Reading a minibinder interface on a Parabacteroides DUF3168 protein

The target is a DUF3168 domain-containing protein from Parabacteroides, and the binder is a helical minibinder of 64 residues. All structures here are modeled, so every effect on binding is a prediction and none is a measurement.

Target sequence: MADQFDIVDIVFDAVEPASTGFILYKDRSADGETKNHITVRMLPLNETEVVNKGTVNINVFVKNQSNGMPDRQLMKGTVRNIKSALRNIKHPFGMYWKSRIVWSESLGEAKEGFDCTNIRFEVITEID

Starting design: SRPPTPEEQVEIAKQMLQKAKERGATPVEINRLLLEIFNDPAMADLDEDELQEIRSFVRELKRQ

Computed backbone of the complex, before any changes:
């Protein structure tokens, strides 16, 4: 059985090797973070039938270059690596796992000094 | 109270963004609010079409 804590841990563990050099946080970043970082946030599970449906937001923050412009190459490479890792998540020990990337959207500068991309990842797991 | 429908969630998001723009929010502040909306538990049921509608609304706000 996979609950919301298992889901966020599985996703975090998949994202971590795909984002070498980034600081990863569960839920929210530390106040005053100045380095490239990623937040992995699980939204509440939706228990509608025999399955749990969860949404995980992976927010990628890339520090702007010294000239103030976004670092598009690092963002592009990192986002592509994360999406590949998310698609390759393997079920541990027969756990039901269905997933999809709902979207991957550039939000522009959503944190002073950082370019931001939101990746919205839907997971369906078995209740029991 | 019942959770809002996806349509209601989109309208709530648009109203939050419009109000922020009317109060003089900068583009960065608008983008940060959009990020906060996408991470809000109340917005958990949004799918791609709803998310794209909110994004398109933000694009129009920035053109004002």
């Amino acid at each position: 059985m996979a609950d919301q804590f298992d889901i966020v841990d599985i996703v975090f563990d998949a994202v971590e090797p795909a984002s070498t050099g980034f600081i990863l946080y569960k839920d929210r970043s530390a106040d005053g973070e100045t380095k490239n970082h990623i937040t992995v946030r699980m939204l509440p599970l939706n228990e509608t039938e025999v399955v749990n449906k969860g949404t995980v937001n992976i927010n990628v923050f890339v520090k702007n270059q010294s000239n103030g412009m976004p670092d598009r190459q690092l963002m592009k490479g990192t986002v592509r690596n994360i999406k590949s890792a998310l698609r390759n998540i393997k079920h541990p020990f027969g756990m039901y796992w269905k997933s999809r990337i709902v979207w991957s959207e550039s939000l522009g500068e959503a944190k002073e000094g950082f370019d931001c991309t939101n990746i919205r990842f839907e997971v369906i797991t078995e209740i029991d | 109270s019942r959770p809002p429908t996806p349509e209601e969630q989109v309208e709530i998001a648009k109203q939050m963004l419009q109000k922020a723009k009317e109060r003089g929010a900068t583009p960065v502040e608008i983008n940060r609010l959009l990020l906060e909306i996408f991470n809000d538990p109340a917005m958990a049921d949004l799918d791609e079409d709803e998310l794209q509608e909110i994004r398109s609304f933000v694009r129009e706000l920035k053109r004002q």

The binder lays its second helix, the following loop and its third helix against a site built mostly from target strands. On helix 2, Leu35 sits among the target's Asn59, Phe61, Leu107, Ala110 and Cys116, while Phe38 rests on Trp103, Leu107 and Asn118. The binder's Asn31 and Asn39 add hydrogen bonds on either side. The loop offers its backbone to the target's Thr55 and Arg120, and helix 3 covers Trp103, with the binder's Arg55 forming a salt bridge to Glu105.

Each round mutates the best design so far, which changes only when a variant beats it. Mutations always refer to binder residues.

Problem 1. What does Leu35→Asp + Phe38→Leu do to predicted binding?

Solution. It becomes far weaker. The variant has no reliable pose, so its contacts cannot be read. Both mutations alter side chains that cover the target's Leu107, and this round cannot divide the blame between them.

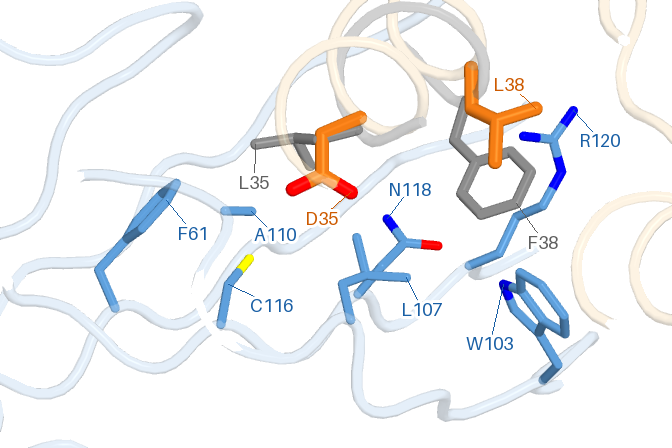
Leu35→Asp + Phe38→Leu laid onto the earlier pose near the target's Phe61, Trp103 and Leu107, with old side chains gray, new ones orange and target residues blue. Only one of the repeated predictions is pictured each time, with dashes for its possible hydrogen bonds; some don't hold up in repeat predictions, and the text doesn't count them.

Problem 2. Is Leu35→Asp alone a favorable change?

Solution. No, it is predicted to be highly unfavorable, again with no dependable pose. Leucine lies against the target's greasy Phe61, Leu107 and Cys116. Aspartate probably pays heavily to shed water there, with no positive partner to compensate. This mutation is enough to account for the previous loss.

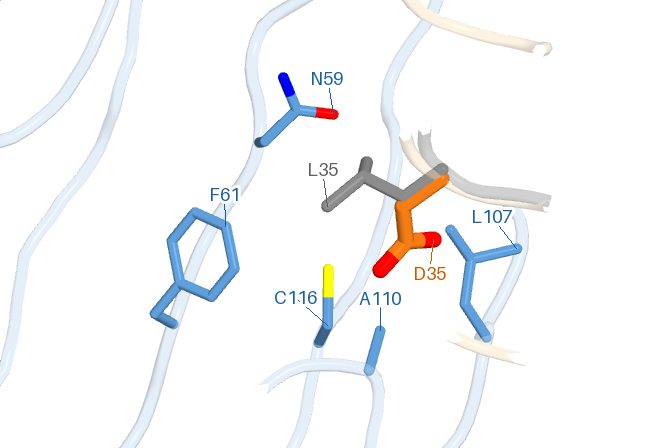
Leu35→Asp laid onto the earlier pose, beside the target's Asn59, Phe61, Leu107 and Cys116.

Problem 3. Identify the impact of Leu46→Ala + Arg55→Tyr on binding strength.

Solution. Predicted strength increases, and both mutations are carried forward. Position 46 keeps its backbone hydrogen bond to the target's Arg120. Tyr55 gives up arginine's salt bridge but still lies against Trp103 and Glu105, and it adds packing on Leu107 and a hydrogen bond to the Ser106 backbone. A ring with a polar tip plausibly suits this mixed surface, although the pair is not separated. The gain comes despite a lost salt bridge between the binder's Asp47 and the target's Arg100.

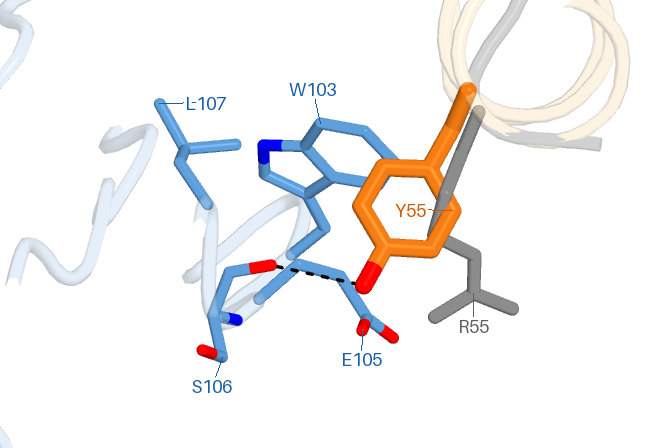
Arg55→Tyr with the target's Trp103, Glu105, Ser106 and Leu107.

Problem 4. Compare Asn31→Tyr + Leu35→Met + Ala44→Phe + Ala46→Leu with the best design so far: which should bind more tightly?

Solution. The best design so far, by a wide predicted margin. The variant finds no convincing placement. Asn31 had bonded to the target backbone at Leu107 and Glu109, and Ala44 had nestled against Leu43. Large rings could crowd either spot, but four simultaneous changes leave the cause open.

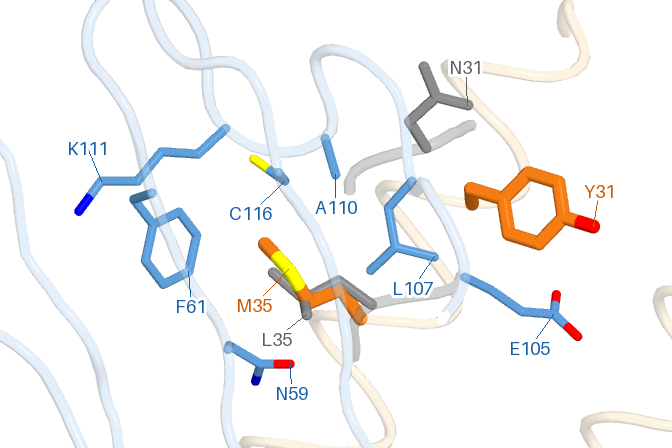
Leu35→Met and Asn31→Tyr near the target's Phe61, Leu107, Ala110 and Cys116.

Problem 5. What consequence does Asp40→Trp + Met43→Glu have for binding?

Solution. Modeled binding becomes much weaker. Position 40 still only grazes the target's Leu43, and position 43 keeps its backbone bond to Arg120. Nearby, hydrogen bonds from the binder's Asn39 to Asn59 and from its Ala44 to Arg120 disappear. The loop may sit less well, though these changes hardly explain so large a drop.

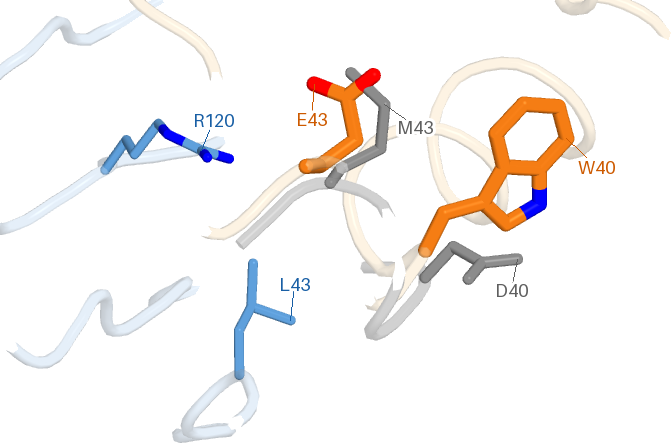
Met43→Glu and Asp40→Trp with the target's Leu43 and Arg120.

Problem 6. Would you call Arg32→Asn + Leu35→Asn + Ala46→Arg + Tyr55→Trp favorable?

Solution. No, the prediction is strongly unfavorable, and no pose can be trusted. Asn35 puts a polar group where aspartate already fares badly, making it a natural suspect. Trp55 also removes the tyrosine hydroxyl, but no mutation can be judged individually here.

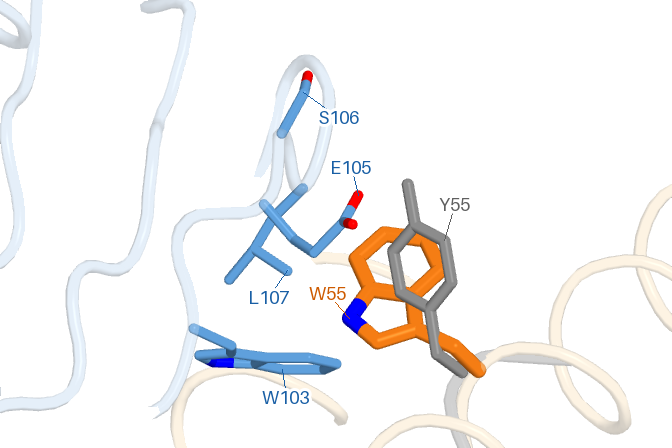
Tyr55→Trp laid onto the earlier pose, beside the target's Trp103, Glu105, Ser106 and Leu107.

Problem 7. How does Leu35→Phe + Ala44→Pro affect binding strength?

Solution. Computed strength falls sharply. Phe35 touches the same target residues as leucine, while Pro44 keeps the backbone bonds to Thr55 and Arg120 but leaves Leu43. Elsewhere, the binder's Asn31 loses its bonds to the target backbone, and its Asn39 stops packing on Arg41. That suggests a shift of helix 2, which either mutation might cause.

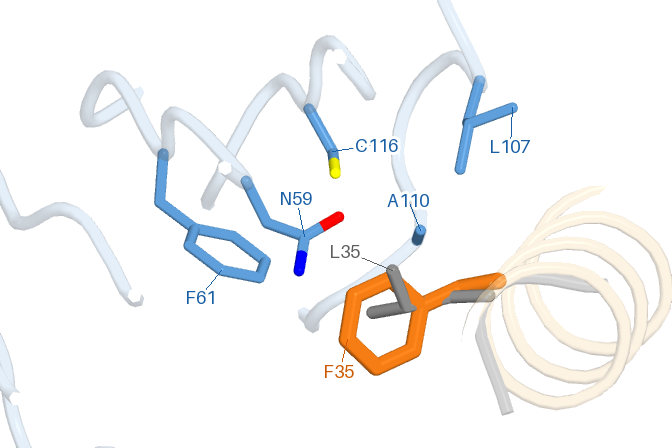
Leu35→Phe among the target's Asn59, Phe61, Leu107, Ala110 and Cys116.

Problem 8. Which is expected to bind more tightly, Asp40→Ser + Ala44→Pro or the best design so far?

Solution. The best design so far is predicted to be tighter. Ser40, like aspartate, only brushes the target's Leu43, and Pro44 again loses alanine's packing on that residue. A few new contacts elsewhere do not compensate. Proline is common to this loss and the previous one, so its rigid ring may suit the loop poorly.

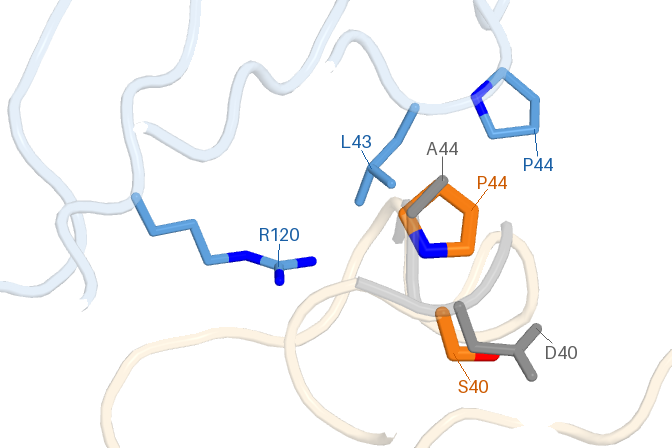
Ala44→Pro and Asp40→Ser with the target's Leu43, Pro44 and Arg120.

Problem 9. What happens to binding with Phe38→Asn + Pro41→Phe?

Solution. It is predicted to weaken. Asn38 retains the backbone bond to the target's Asn57 but no longer covers Trp103 or Leu107. Phe41 adds Leu43 to its contact with the target's Pro44. The lost hydrophobic cover is a likely cost, though removing the binder's loop proline could also matter.

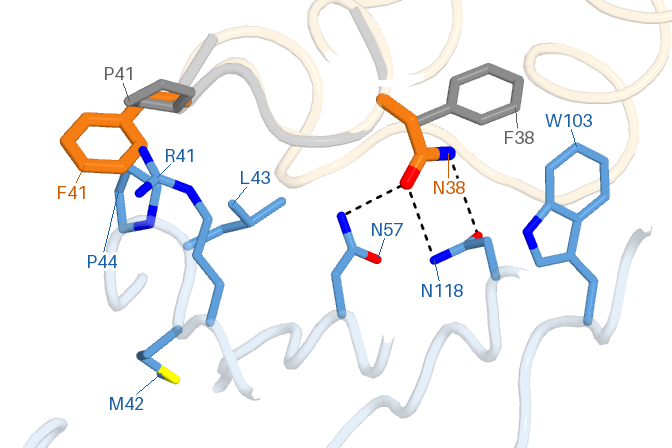
Phe38→Asn and Pro41→Phe near the target's Leu43, Pro44, Asn57 and Trp103.

Problem 10. Is Arg32→Pro + Asn39→Gly a favorable change for binding the target?

Solution. No, it is predicted to be very unfavorable, and the complex has no well-defined pose. Arg32 scarcely reaches the target, but proline can disrupt its helix. Glycine removes the Asn39 side chain, which had hydrogen-bonded to the target's Asn57 and Asn59. Either change could do the damage.

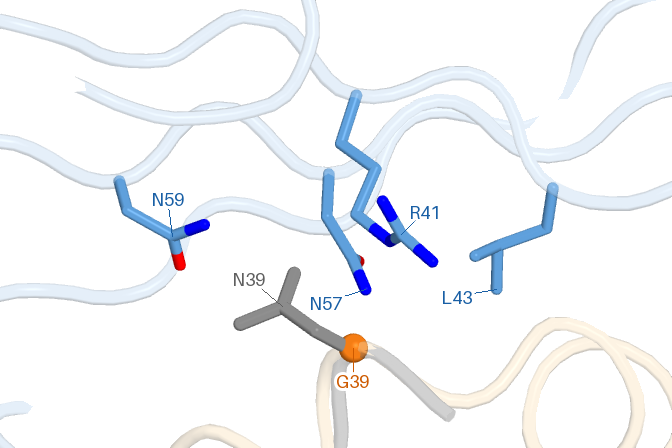
Asn39→Gly laid onto the earlier pose, beside the target's Arg41, Leu43, Asn57 and Asn59.

Problem 11. Identify the impact of Phe38→Leu on binding strength.

Solution. Predicted strength increases, and Leu38 is kept. It preserves the packing on the target's Trp103 and Leu107 and the backbone bond to Asn57, adding contact with Asn118 and a backbone bond to Arg120. Some contacts elsewhere lapse, including the binder's Tyr55 on Leu107. The smaller hydrophobic side chain probably seats more comfortably. This same mutation appears in the first round, a reminder that a losing combination can hide a useful change.

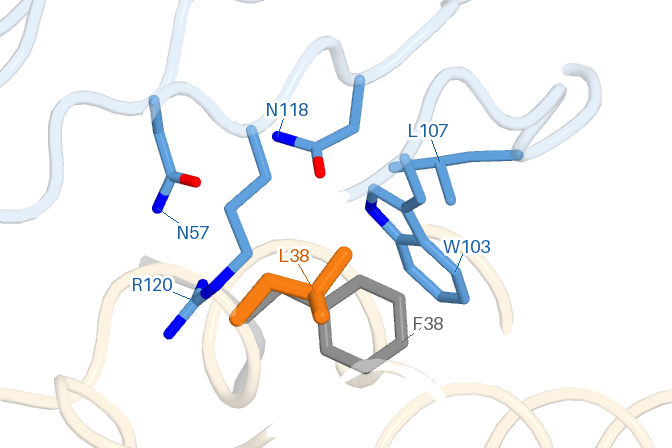
Phe38→Leu with the target's Asn57, Trp103, Leu107, Asn118 and Arg120.

Problem 12. Set Arg32→Leu + Met43→Arg + Asp45→Glu + Glu48→Ala against the best design so far: which should bind more tightly?

Solution. The prediction favors the best design so far. Glu45 gains packing and a hydrogen bond with the target's Asn46, while positions 32 and 48 remain marginal. Arg43 keeps the backbone bond to Arg120 and might bring like charges together, but the contacts give no clear reason for the decline.

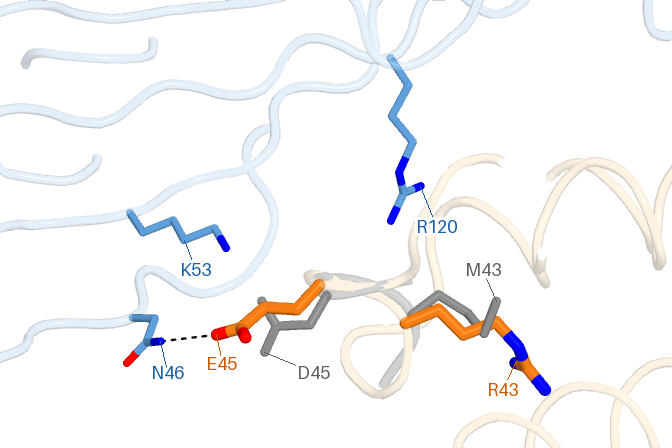
Asp45→Glu and Met43→Arg with the target's Asn46, Lys53 and Arg120.

Problem 13. What consequence does Leu35→Phe + Asp40→Ser have for binding?

Solution. Essentially none is predicted, so the pair is not adopted. Phe35 reaches the target's Cys116 as well as Asn59, Phe61 and Leu107, while Ser40 stays peripheral. The binder's Asn39 gains contacts with Arg41 and Asn57, but its Leu38 loses Asn118 and Arg120, so the changes may cancel. Both mutations seem tolerable here, which adds to the suspicion of proline at position 44.

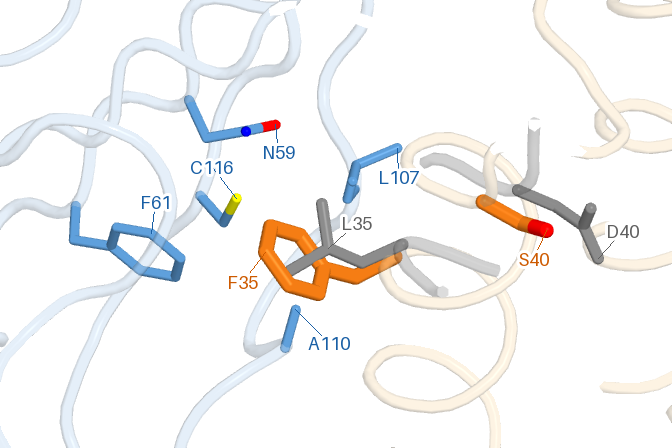
Leu35→Phe and Asp40→Ser, shown with the target's Asn59, Phe61, Leu107 and Cys116.

Problem 14. Could you say whether Arg32→Gln + Leu35→Phe + Asp40→Ser + Gln52→Arg is favorable?

Solution. Yes, it is predicted to be favorable, and all four mutations are carried forward. Phe35 and Ser40 sit much as in the previous round, where they are neutral together, so attention turns to the other two. Gln32, like arginine, hardly meets the target's Ala110. Arg52 keeps glutamine's packing on Trp103 and adds a salt bridge to Glu105, restoring a charge pairing given up at position 55. That is the likeliest source of the gain, although Gln32 may contribute.

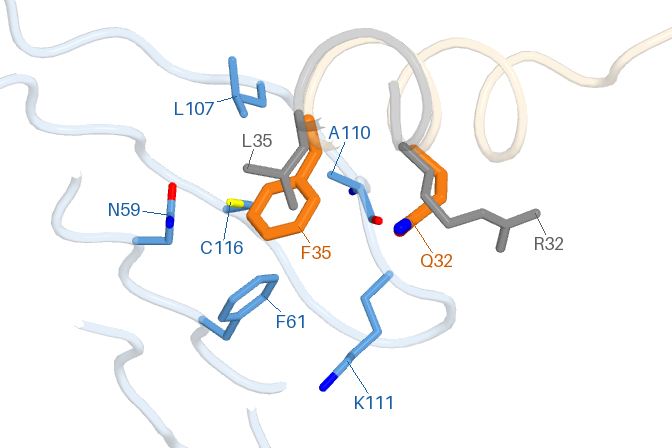
Leu35→Phe and Arg32→Gln near the target's Phe61, Leu107, Ala110 and Cys116.

Problem 15. What is the impact of Phe35→Arg + Leu38→Ile + Ser40→Gln + Ala46→Lys on binding strength?

Solution. Predicted strength drops steeply, with no credible pose. Arg35 puts a charge where phenylalanine had covered the target's Phe61 and Leu107, echoing the aspartate result. Isoleucine's branching near the backbone could also fit poorly at position 38, but neither effect is isolated.

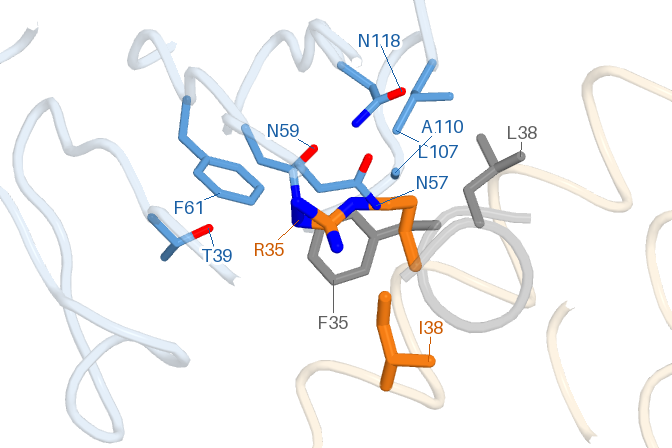
Phe35→Arg and Leu38→Ile near the target's Asn57, Asn59, Phe61 and Leu107.

Problem 16. Compare Gln32→Phe + Asn39→His + Ala46→Gln + Leu51→Gln with the best design so far: which should bind more tightly?

Solution. The best design so far is predicted to be much tighter, and the variant's placement is uncertain. Histidine may not reproduce the bonds Asn39 makes to the target's Asn57 and Asn59. Gln51 also replaces a leucine lying on Trp103 and Arg120 with a polar side chain. Both are plausible costs.

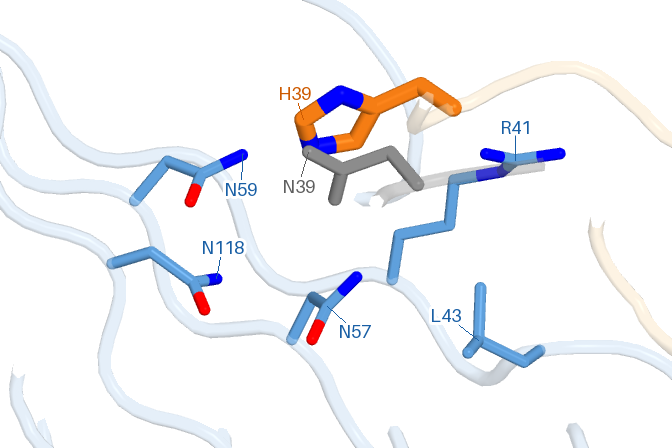
Asn39→His with the target's Arg41, Leu43, Asn57, Asn59 and Asn118.

The overall best is the design from round 14, which has a confidently modeled interface and is predicted to bind far better than the start. It carries Arg32→Gln + Leu35→Phe + Phe38→Leu + Asp40→Ser + Leu46→Ala + Gln52→Arg + Arg55→Tyr.

Final design: SRPPTPEEQVEIAKQMLQKAKERGATPVEINQLLFEILNSPAMADADEDELREIYSFVRELKRQ

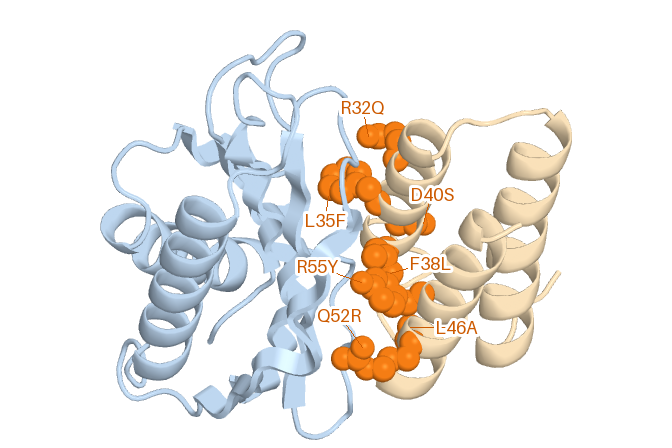
The whole final complex, with the target pale blue, the binder pale orange and side chains that differ from the start as orange spheres.

The predictions favor a hydrophobic center on helix 2: leucine or phenylalanine at binder position 35 over the target's Phe61 and Leu107, and leucine at 38 over Trp103 and Leu107. Around it, the best design keeps Asn31 bonded to the target's Glu109 backbone and Asn39 bonded to Asn57 and Asn59. Its loop holds Thr55 and Arg120 through backbone hydrogen bonds, with small alanines at binder positions 44 and 46. On helix 3, the favored arrangement has Leu51, Arg52 and Tyr55 covering the target's Trp103, with the arginine pairing with Glu105 and the tyrosine bonding to Glu105 and the Ser106 backbone.

The clearest predicted thing to avoid is aspartate at binder position 35, and probably any charged or polar side chain there. Proline at 44 or within helix 2, a polar residue at 38, and replacing Asn31 or Asn39 also look unfavorable, though that evidence comes only from combined mutations.